The starting design is a 94-residue minibinder, set against a DNA binding protein from an unclassified Caudoviricetes virus.

Target: MSEQTPYPQNRRLADARDDILTVHEFLDWCESQDIVLATPDDRDRLVKISEDTVTLVERSFGIDSAAVEAERRAMLESLRRPA

Starting design: PNYLSAEELADAVGLILELFSEFAERKKLSEEKIRRVLIALAFLIFLISGAKNLTEELIKEIYYNKSVKRILKKYGVTKEEFIKEMMETYDAIN

Here is the predicted structure of the unmutated complex.
């Protein structure tokens, strides 16, 4: 019987929250130093991040924002129950 | 056709890890936090590279980039840990 605990994505987010903040601080530091993420072969061209930075950093820690939101809706639904 | 090659991806990972090492030393971050964030930043570069799949072969190519290997060894991240953590992160969102 192999079951994950309820709401594993929210658990990952909670466990990673401090590290996520550290990454945001680092990226802000890079911006303050006029350092922009680009490939080594594309020095005069910027690789535009097309994804929201918050979502991107969460995904870097294995966290899918849509899954977190779906779990949160499930949590709320479980509180409205009965039956 | 807008994807980074494996070599370009590895070079980009090397660069961001070097920058983070400088930041982390200035902020006096704990070694445990540094190890976790180095892995996350390598994964971040993979995410923006355009690559569709993460394979053990690609992770090894990233690891053996001169800068990547140097920085990961500096903070005690073994090749085996790097492969494991990158694959676990990938599996968690796929």
């Amino acid at each position: 019987m192999s079951e994950q605990t309820p709401y594993p994505q929210n658990r990952r987010l909670a466990d990673a929250r401090d590290d996520i903040l550290t990454v945001h601080e680092f990226l802000d530091w890079c911006e303050s130093q006029d350092i922009v993420l680009a490939t080594p072969d594309d020095r005069d061209r910027l690789v535009k991040i097309s994804e929201d930075t918050v979502t991107l950093v969460e995904r870097s820690f294995g966290i899918d924002s849509a899954a977190v939101e779906a779990e949160r809706r499930a949590m709320l639904e479980s509180l409205r129950r009965p039956a | 056709p807008n994807y980074l090659s494996a070599e370009e991806l590895a070079d980009a990972v090397g660069l961001i890890l070097e920058l983070f090492s400088e930041f982390a030393e200035r902020k006096k971050l704990s070694e445990e936090k540094i190890r976790r964030v180095l892995i996350a930043l390598a994964f971040l570069i993979f995410l923006i590279s355009g690559a569709k799949n993460l394979t053990e072969e690609l992770i090894k190519e990233i690891y053996y980039n001169k800068s990547v290997k140097r920085i990961l060894k500096k903070y005690g991240v073994t090749k085996e840990e790097f492969i494991k953590e990158m694959m676990e992160t990938y599996d968690a969102i796929n």

Binder helix 1 lays I16, L19, F20 and F23 around target F26. Helix 2 forms salt bridges to target D18 and D19 through K33 and R36, then runs a nonpolar face along target L56 to F61. Helix 5 rests near target R12 and G62.

All structures and effects on binding here come from computation, not experiment. Each mutant is compared with the parent, the best design so far. Residues are the binder's unless marked as the target's.

## Mutant 1: helix 5

What does A92Q do?

It is predicted to bind more weakly. A92, near the binder's end, makes a backbone hydrogen bond to target Q9. Glutamine still touches target R12 and G62 but loses that bond, while T89 leaves target F61 and I93 leaves target I63. The longer side chain may keep the helix from settling close.

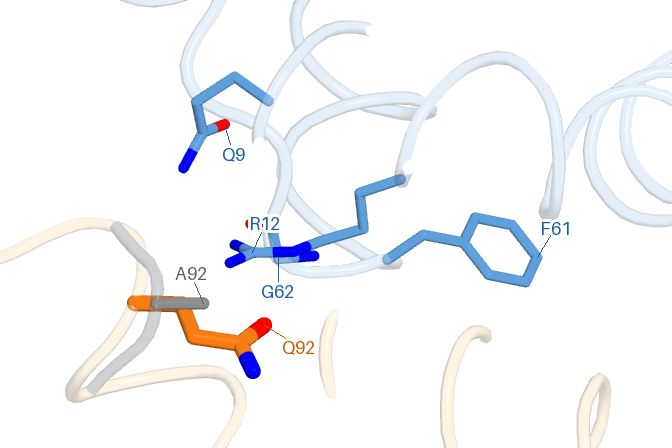
A92Q near target Q9, R12, F61 and G62, with the old side chain gray, the new one orange and target residues blue. These views use one predicted model apiece and draw its polar contacts as dashes; the text goes by what most predictions agree on, which may be fewer bonds.

## Mutant 2: scattered sites

How does S5Y+L44M+K69Y+E88D fare?

It ranks better and becomes the parent. On helix 2, M44 keeps leucine's contacts with target L56 and S60 and adds V57, plausibly because methionine is longer and more flexible. I48 gains target I49. Y5 grazes target D41, and positions 69 and 88 make no lasting contact before or after. No single edit can take the credit.

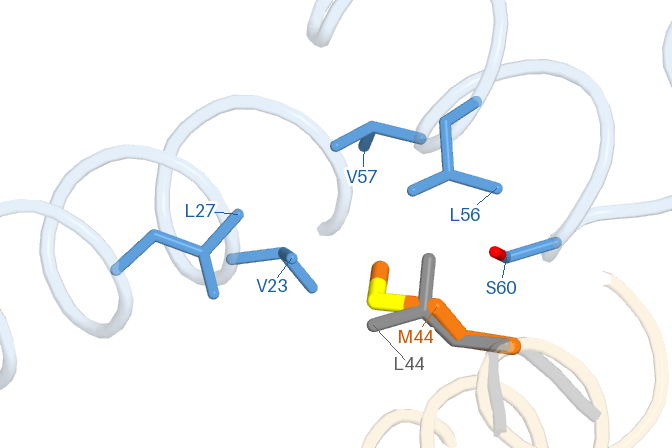
L44M with target V23, L27, L56, V57 and S60.

## Mutant 3: the end of helix 2

What follows from I48T?

The modelled interaction gets stronger, and T48 is carried forward. The smaller, more polar threonine keeps target I49 and L56 but gives up T39. Meanwhile N2 forms backbone hydrogen bonds with target D34 and V36, and Y3 settles against target V36. The gain may come from this pairing at the N-terminus, though the contacts do not show how the edit brings it about.

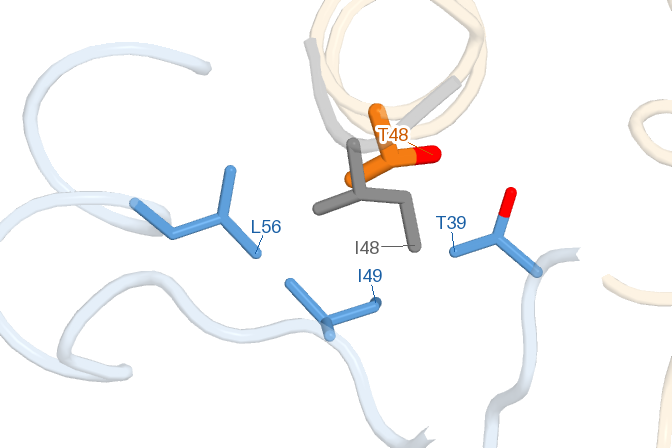
I48T beside target T39, I49 and L56.

## Mutant 4: N-terminus and helix 2

Where does L4F+Y5K+A40G+F43W rank?

Far lower than the parent. L4 lies in a short strand, touching target I35 and L37 and pairing its backbone with target V36 and A38; F4 reaches only target P40. K5 loses the tyrosine's hold on target A38 and L46, and the N2 and Y3 contacts vanish. G40 hardly meets target S60 and F61, where alanine fitted, and W43 keeps target S60 but drops R59. The unpaired strand is a likely cause, though the edits cannot be separated.

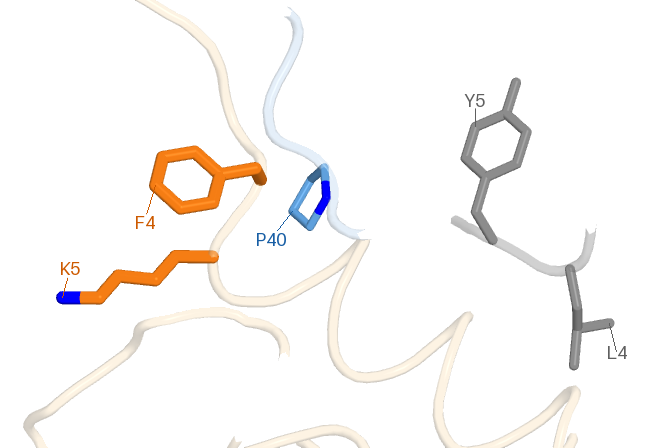
L4F and Y5K near target P40, with the old binder overlaid on the new pose.

## Mutant 5: just past the strand

What happens with Y5S?

It is expected to reduce affinity. Serine cannot replace the ring lying on target A38 and L46, and N2 and Y3 lose their contacts too. This isolated edit suggests that tyrosine helps anchor the strand.

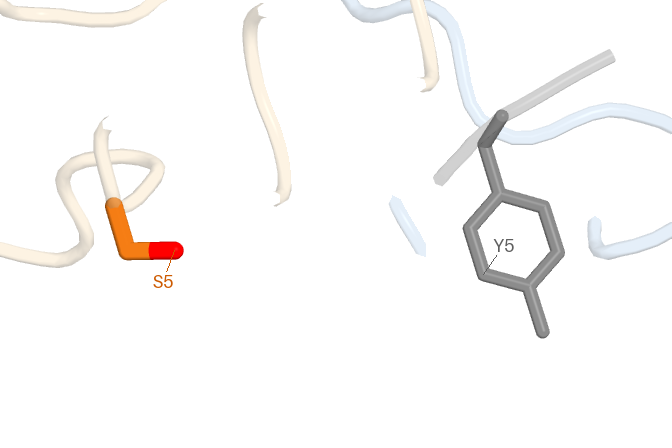
Y5S, with the old binder overlaid on the new pose and no target residue near enough to draw.

## Mutant 6: across three helices

How does F20M+R36Y+M44I+I93H compare?

It ranks much worse. M20 keeps target F26 but loses T22, and Y36 trades the salt bridge to target D19 for a glancing touch. I44 adds target L37 and S60 to L56, while H93 gives up target I63 and hydrogen bonds to the backbone of target R59. The new contacts apparently cannot offset the losses, which again include those of N2 and Y3.

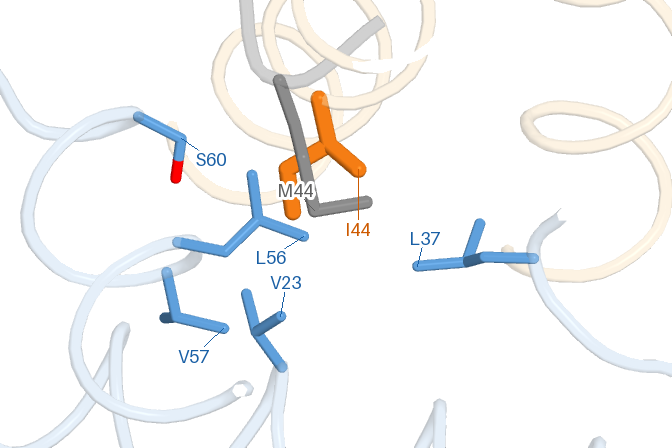
M44I among target V23, L37, L56, V57 and S60.

## Mutant 7: helix 1 and position 33

What is the effect of F20N+E22R+F23A+K33R?

The modelled interaction gets weaker. The two phenylalanines together cover target T22, E25, F26 and W29, whereas N20, R22 and A23 hold no steady contact. L19 also leaves target F26, W29 and C30, although L9, V13 and I16 pick up some of that surface. R33 keeps the salt bridge to target D19 and the hydrogen bond to target T22, so stripping the aromatic patch seems the likelier cost.

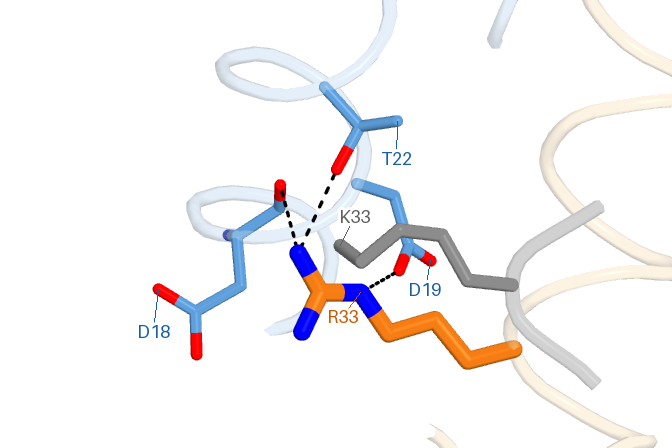
K33R with target D18, D19 and T22.

## Mutant 8: facing target D19

How does R36I turn out?

Binding is predicted to be weaker. Isoleucine touches target D19 but cannot form arginine's salt bridge, probably leaving that acid less well compensated. The pose also changes: N2 and Y3 let go, and E8 comes close to the like-charged target D44.

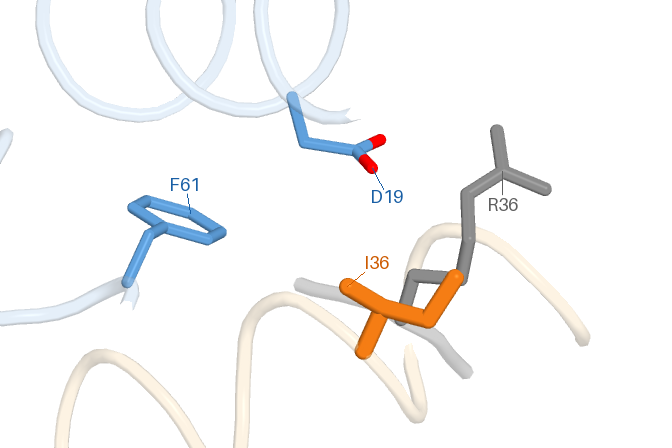
R36I near target D19 and F61.

## Mutant 9: first residue and helix 1

What comes of P1M+F23Y?

This mutant ranks lower. Y23, with its added hydroxyl, stays on target F26 and W29 but loses E25. M1 lacks even proline's light touch on target D34 and V36, and the N2 and Y3 contacts disappear. Either edit could be responsible.

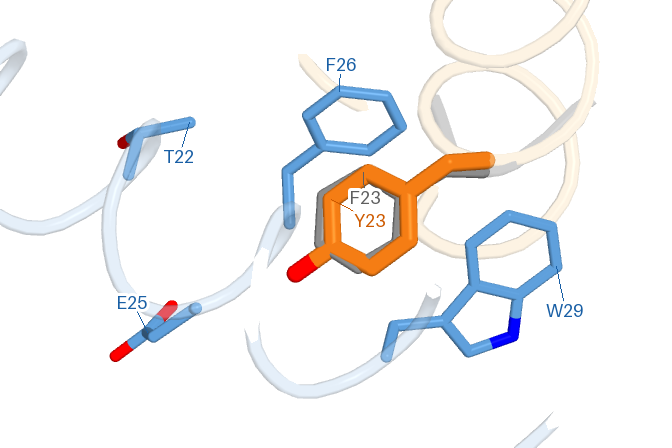
F23Y beside target T22, E25, F26 and W29.

## Mutant 10: opposite the aspartates

How does K33Y+R36Y perform?

Affinity is expected to fall. The tyrosines only brush the acidic patch, so the salt bridges to target D18 and D19 and the hydrogen bond to target T22 all go, as do the N2 and Y3 contacts. Neutral rings seem a poor match here, despite new packing on target T22 and V23 by V37 and L41.

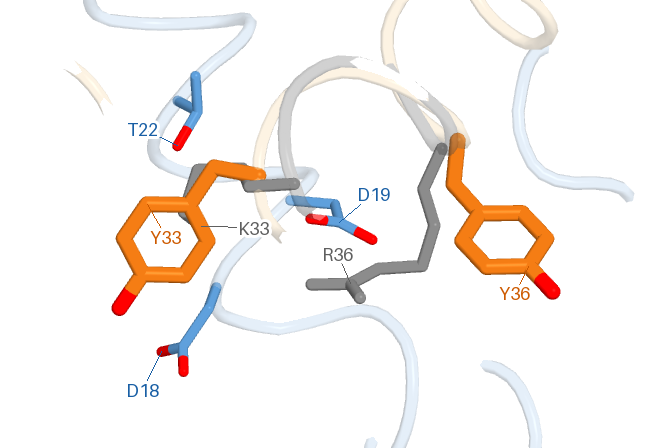
K33Y and R36Y facing target D18, D19 and T22.

## Mutant 11: positions 48 and 87

What does T48I+M87K bring?

It is predicted to bind more tightly and becomes the parent. I48 adds target L37 to I49 and L56, and this time the N-terminal pairing is present with isoleucine. Position 87 makes no steady contact either way. Fuller nonpolar packing may help, but threonine ranked better in mutant 3, so context or M87K may matter too.

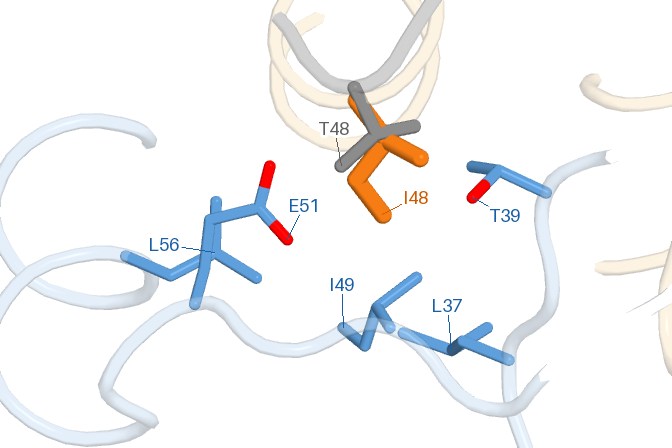
T48I among target L37, T39, I49, E51 and L56.

## Mutant 12: the first residue

Does P1N change anything?

Yes, it ranks worse. Proline only skims target D34 and V36, yet with asparagine, which has no steady contact, neighbouring N2 loses its hydrogen bonds to target D34 and its packing on target I35. Proline's rigid ring may help hold the start of the strand in place.

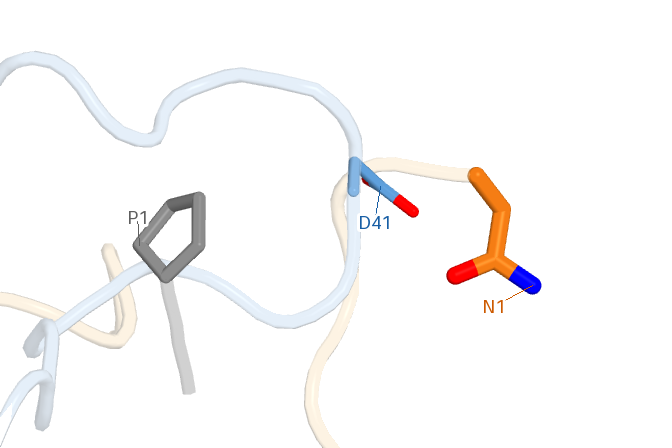
P1N near target D41, with the old binder overlaid on the new pose.

## Mutant 13: the N-terminus

Where does P1D+L4M land?

It ranks lower. Neither new residue holds on to the target. L4's packing on target I35 and L37 goes, along with its backbone bonds to target V36 and A38, and N2 leaves target D34 and I35. Losing proline was costly by itself in mutant 12, so methionine's share is uncertain.

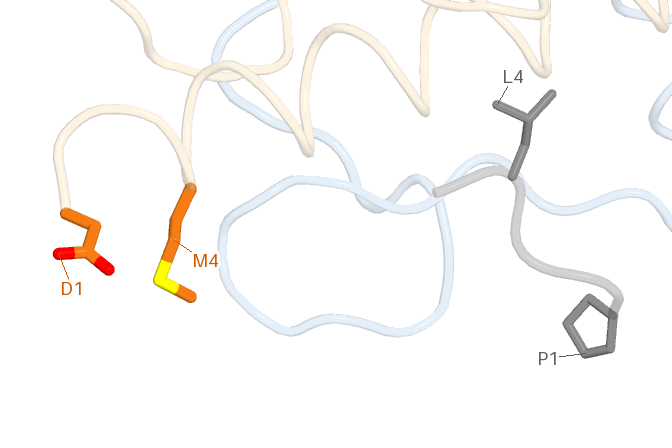
L4M and P1D, with the old binder overlaid on the new pose and no target residue within drawing range.

## Mutant 14: strand and helix 2

How does N2H+K33M do?

It ranks about the same, and the parent stays. H2 preserves the backbone bonds to target D34 and V36, which need no particular side chain. M33 exchanges the salt bridge to target D19 and hydrogen bond to target T22 for nonpolar contact with target D18 and T22. Lysine may be dispensable while R36 remains, unless the two edits offset each other.

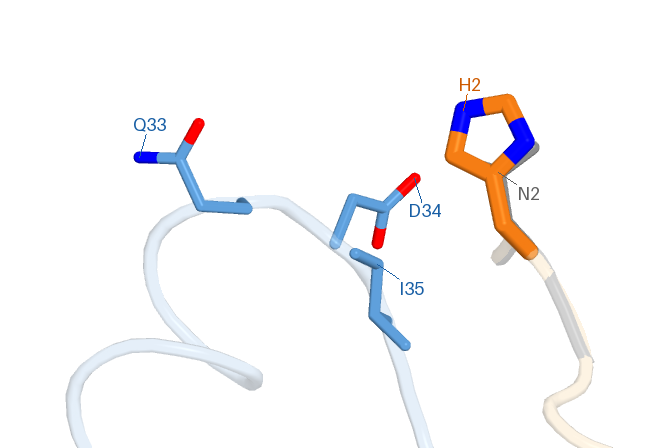
N2H alongside target Q33, D34 and I35.

## Mutant 15: position 36

What about R36K?

Predicted binding is essentially unchanged, and the parent keeps R36. Lysine lies against target D19 without a steady salt bridge, and V37 gains target T22. Since isoleucine ranked worse, a nearby positive charge may matter more than the exact bridge.

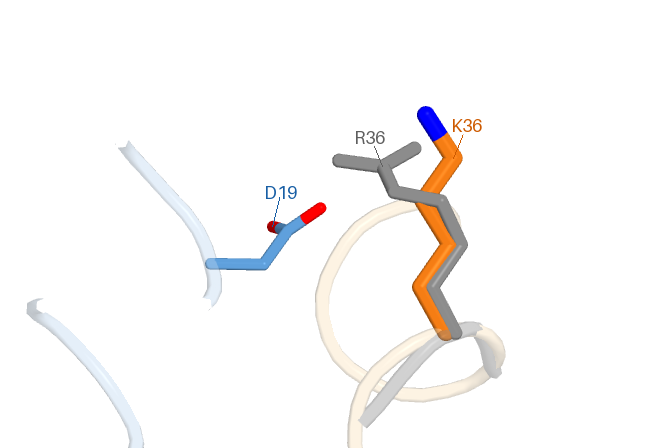
R36K next to target D19.

## Mutant 16: two isoleucines

What results from I48V+I93V?

The modelled interaction gets much weaker. Each edit removes one carbon. V48 keeps only target L56, losing L37 and I49, while V93 keeps target G62 and I63 but loses R59. N2 also slips from target D34 and I35. Reduced reach is a plausible cause, though similarly small threonine did well at 48, so size alone does not explain it.

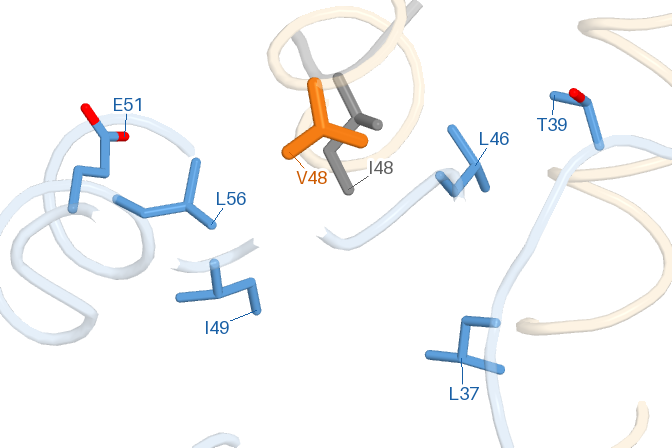
I48V among target L37, T39, L46, I49, E51 and L56.

## What this target wants

The best design is mutant 11, which ranks far better than the start and has a confidently predicted interface. It carries S5Y+L44M+K69Y+M87K+E88D, with isoleucine restored at 48.

Final design: PNYLYAEELADAVGLILELFSEFAERKKLSEEKIRRVLIALAFMIFLISGAKNLTEELIKEIYYNKSVYRILKKYGVTKEEFIKEMKDTYDAIN

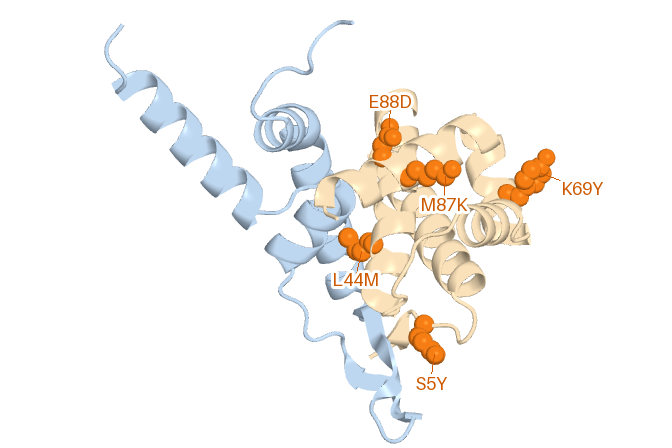
The final complex, with the target pale blue, the binder pale orange and side chains that differ from the start as orange spheres.

The predictions favor an N-terminal strand paired with target D34 to A38, with proline at 1, leucine at 4 and tyrosine at 5. Position 2 appears to accept histidine as well as asparagine. This pairing is fragile: it loosens in most lower-ranked mutants, even after distant edits.

They also favor a nonpolar helix 1, with L19, F20 and F23 around target F26 and W29, and a positive residue at 36 facing target D19, while position 33 looks more tolerant. Further along helix 2, the best design uses A40, F43, M44 and I48 to cover target L37, I49 and L56 to F61, though edits at 40, 43 and 44 were only tried in groups. On helix 5, small A92 and nonpolar I93 sit against target G62.

By these predictions, avoid replacing P1, shrinking Y5, stripping the rings from helix 1, putting a neutral residue at 36, placing glutamine at 92 or shortening both 48 and 93 to valine.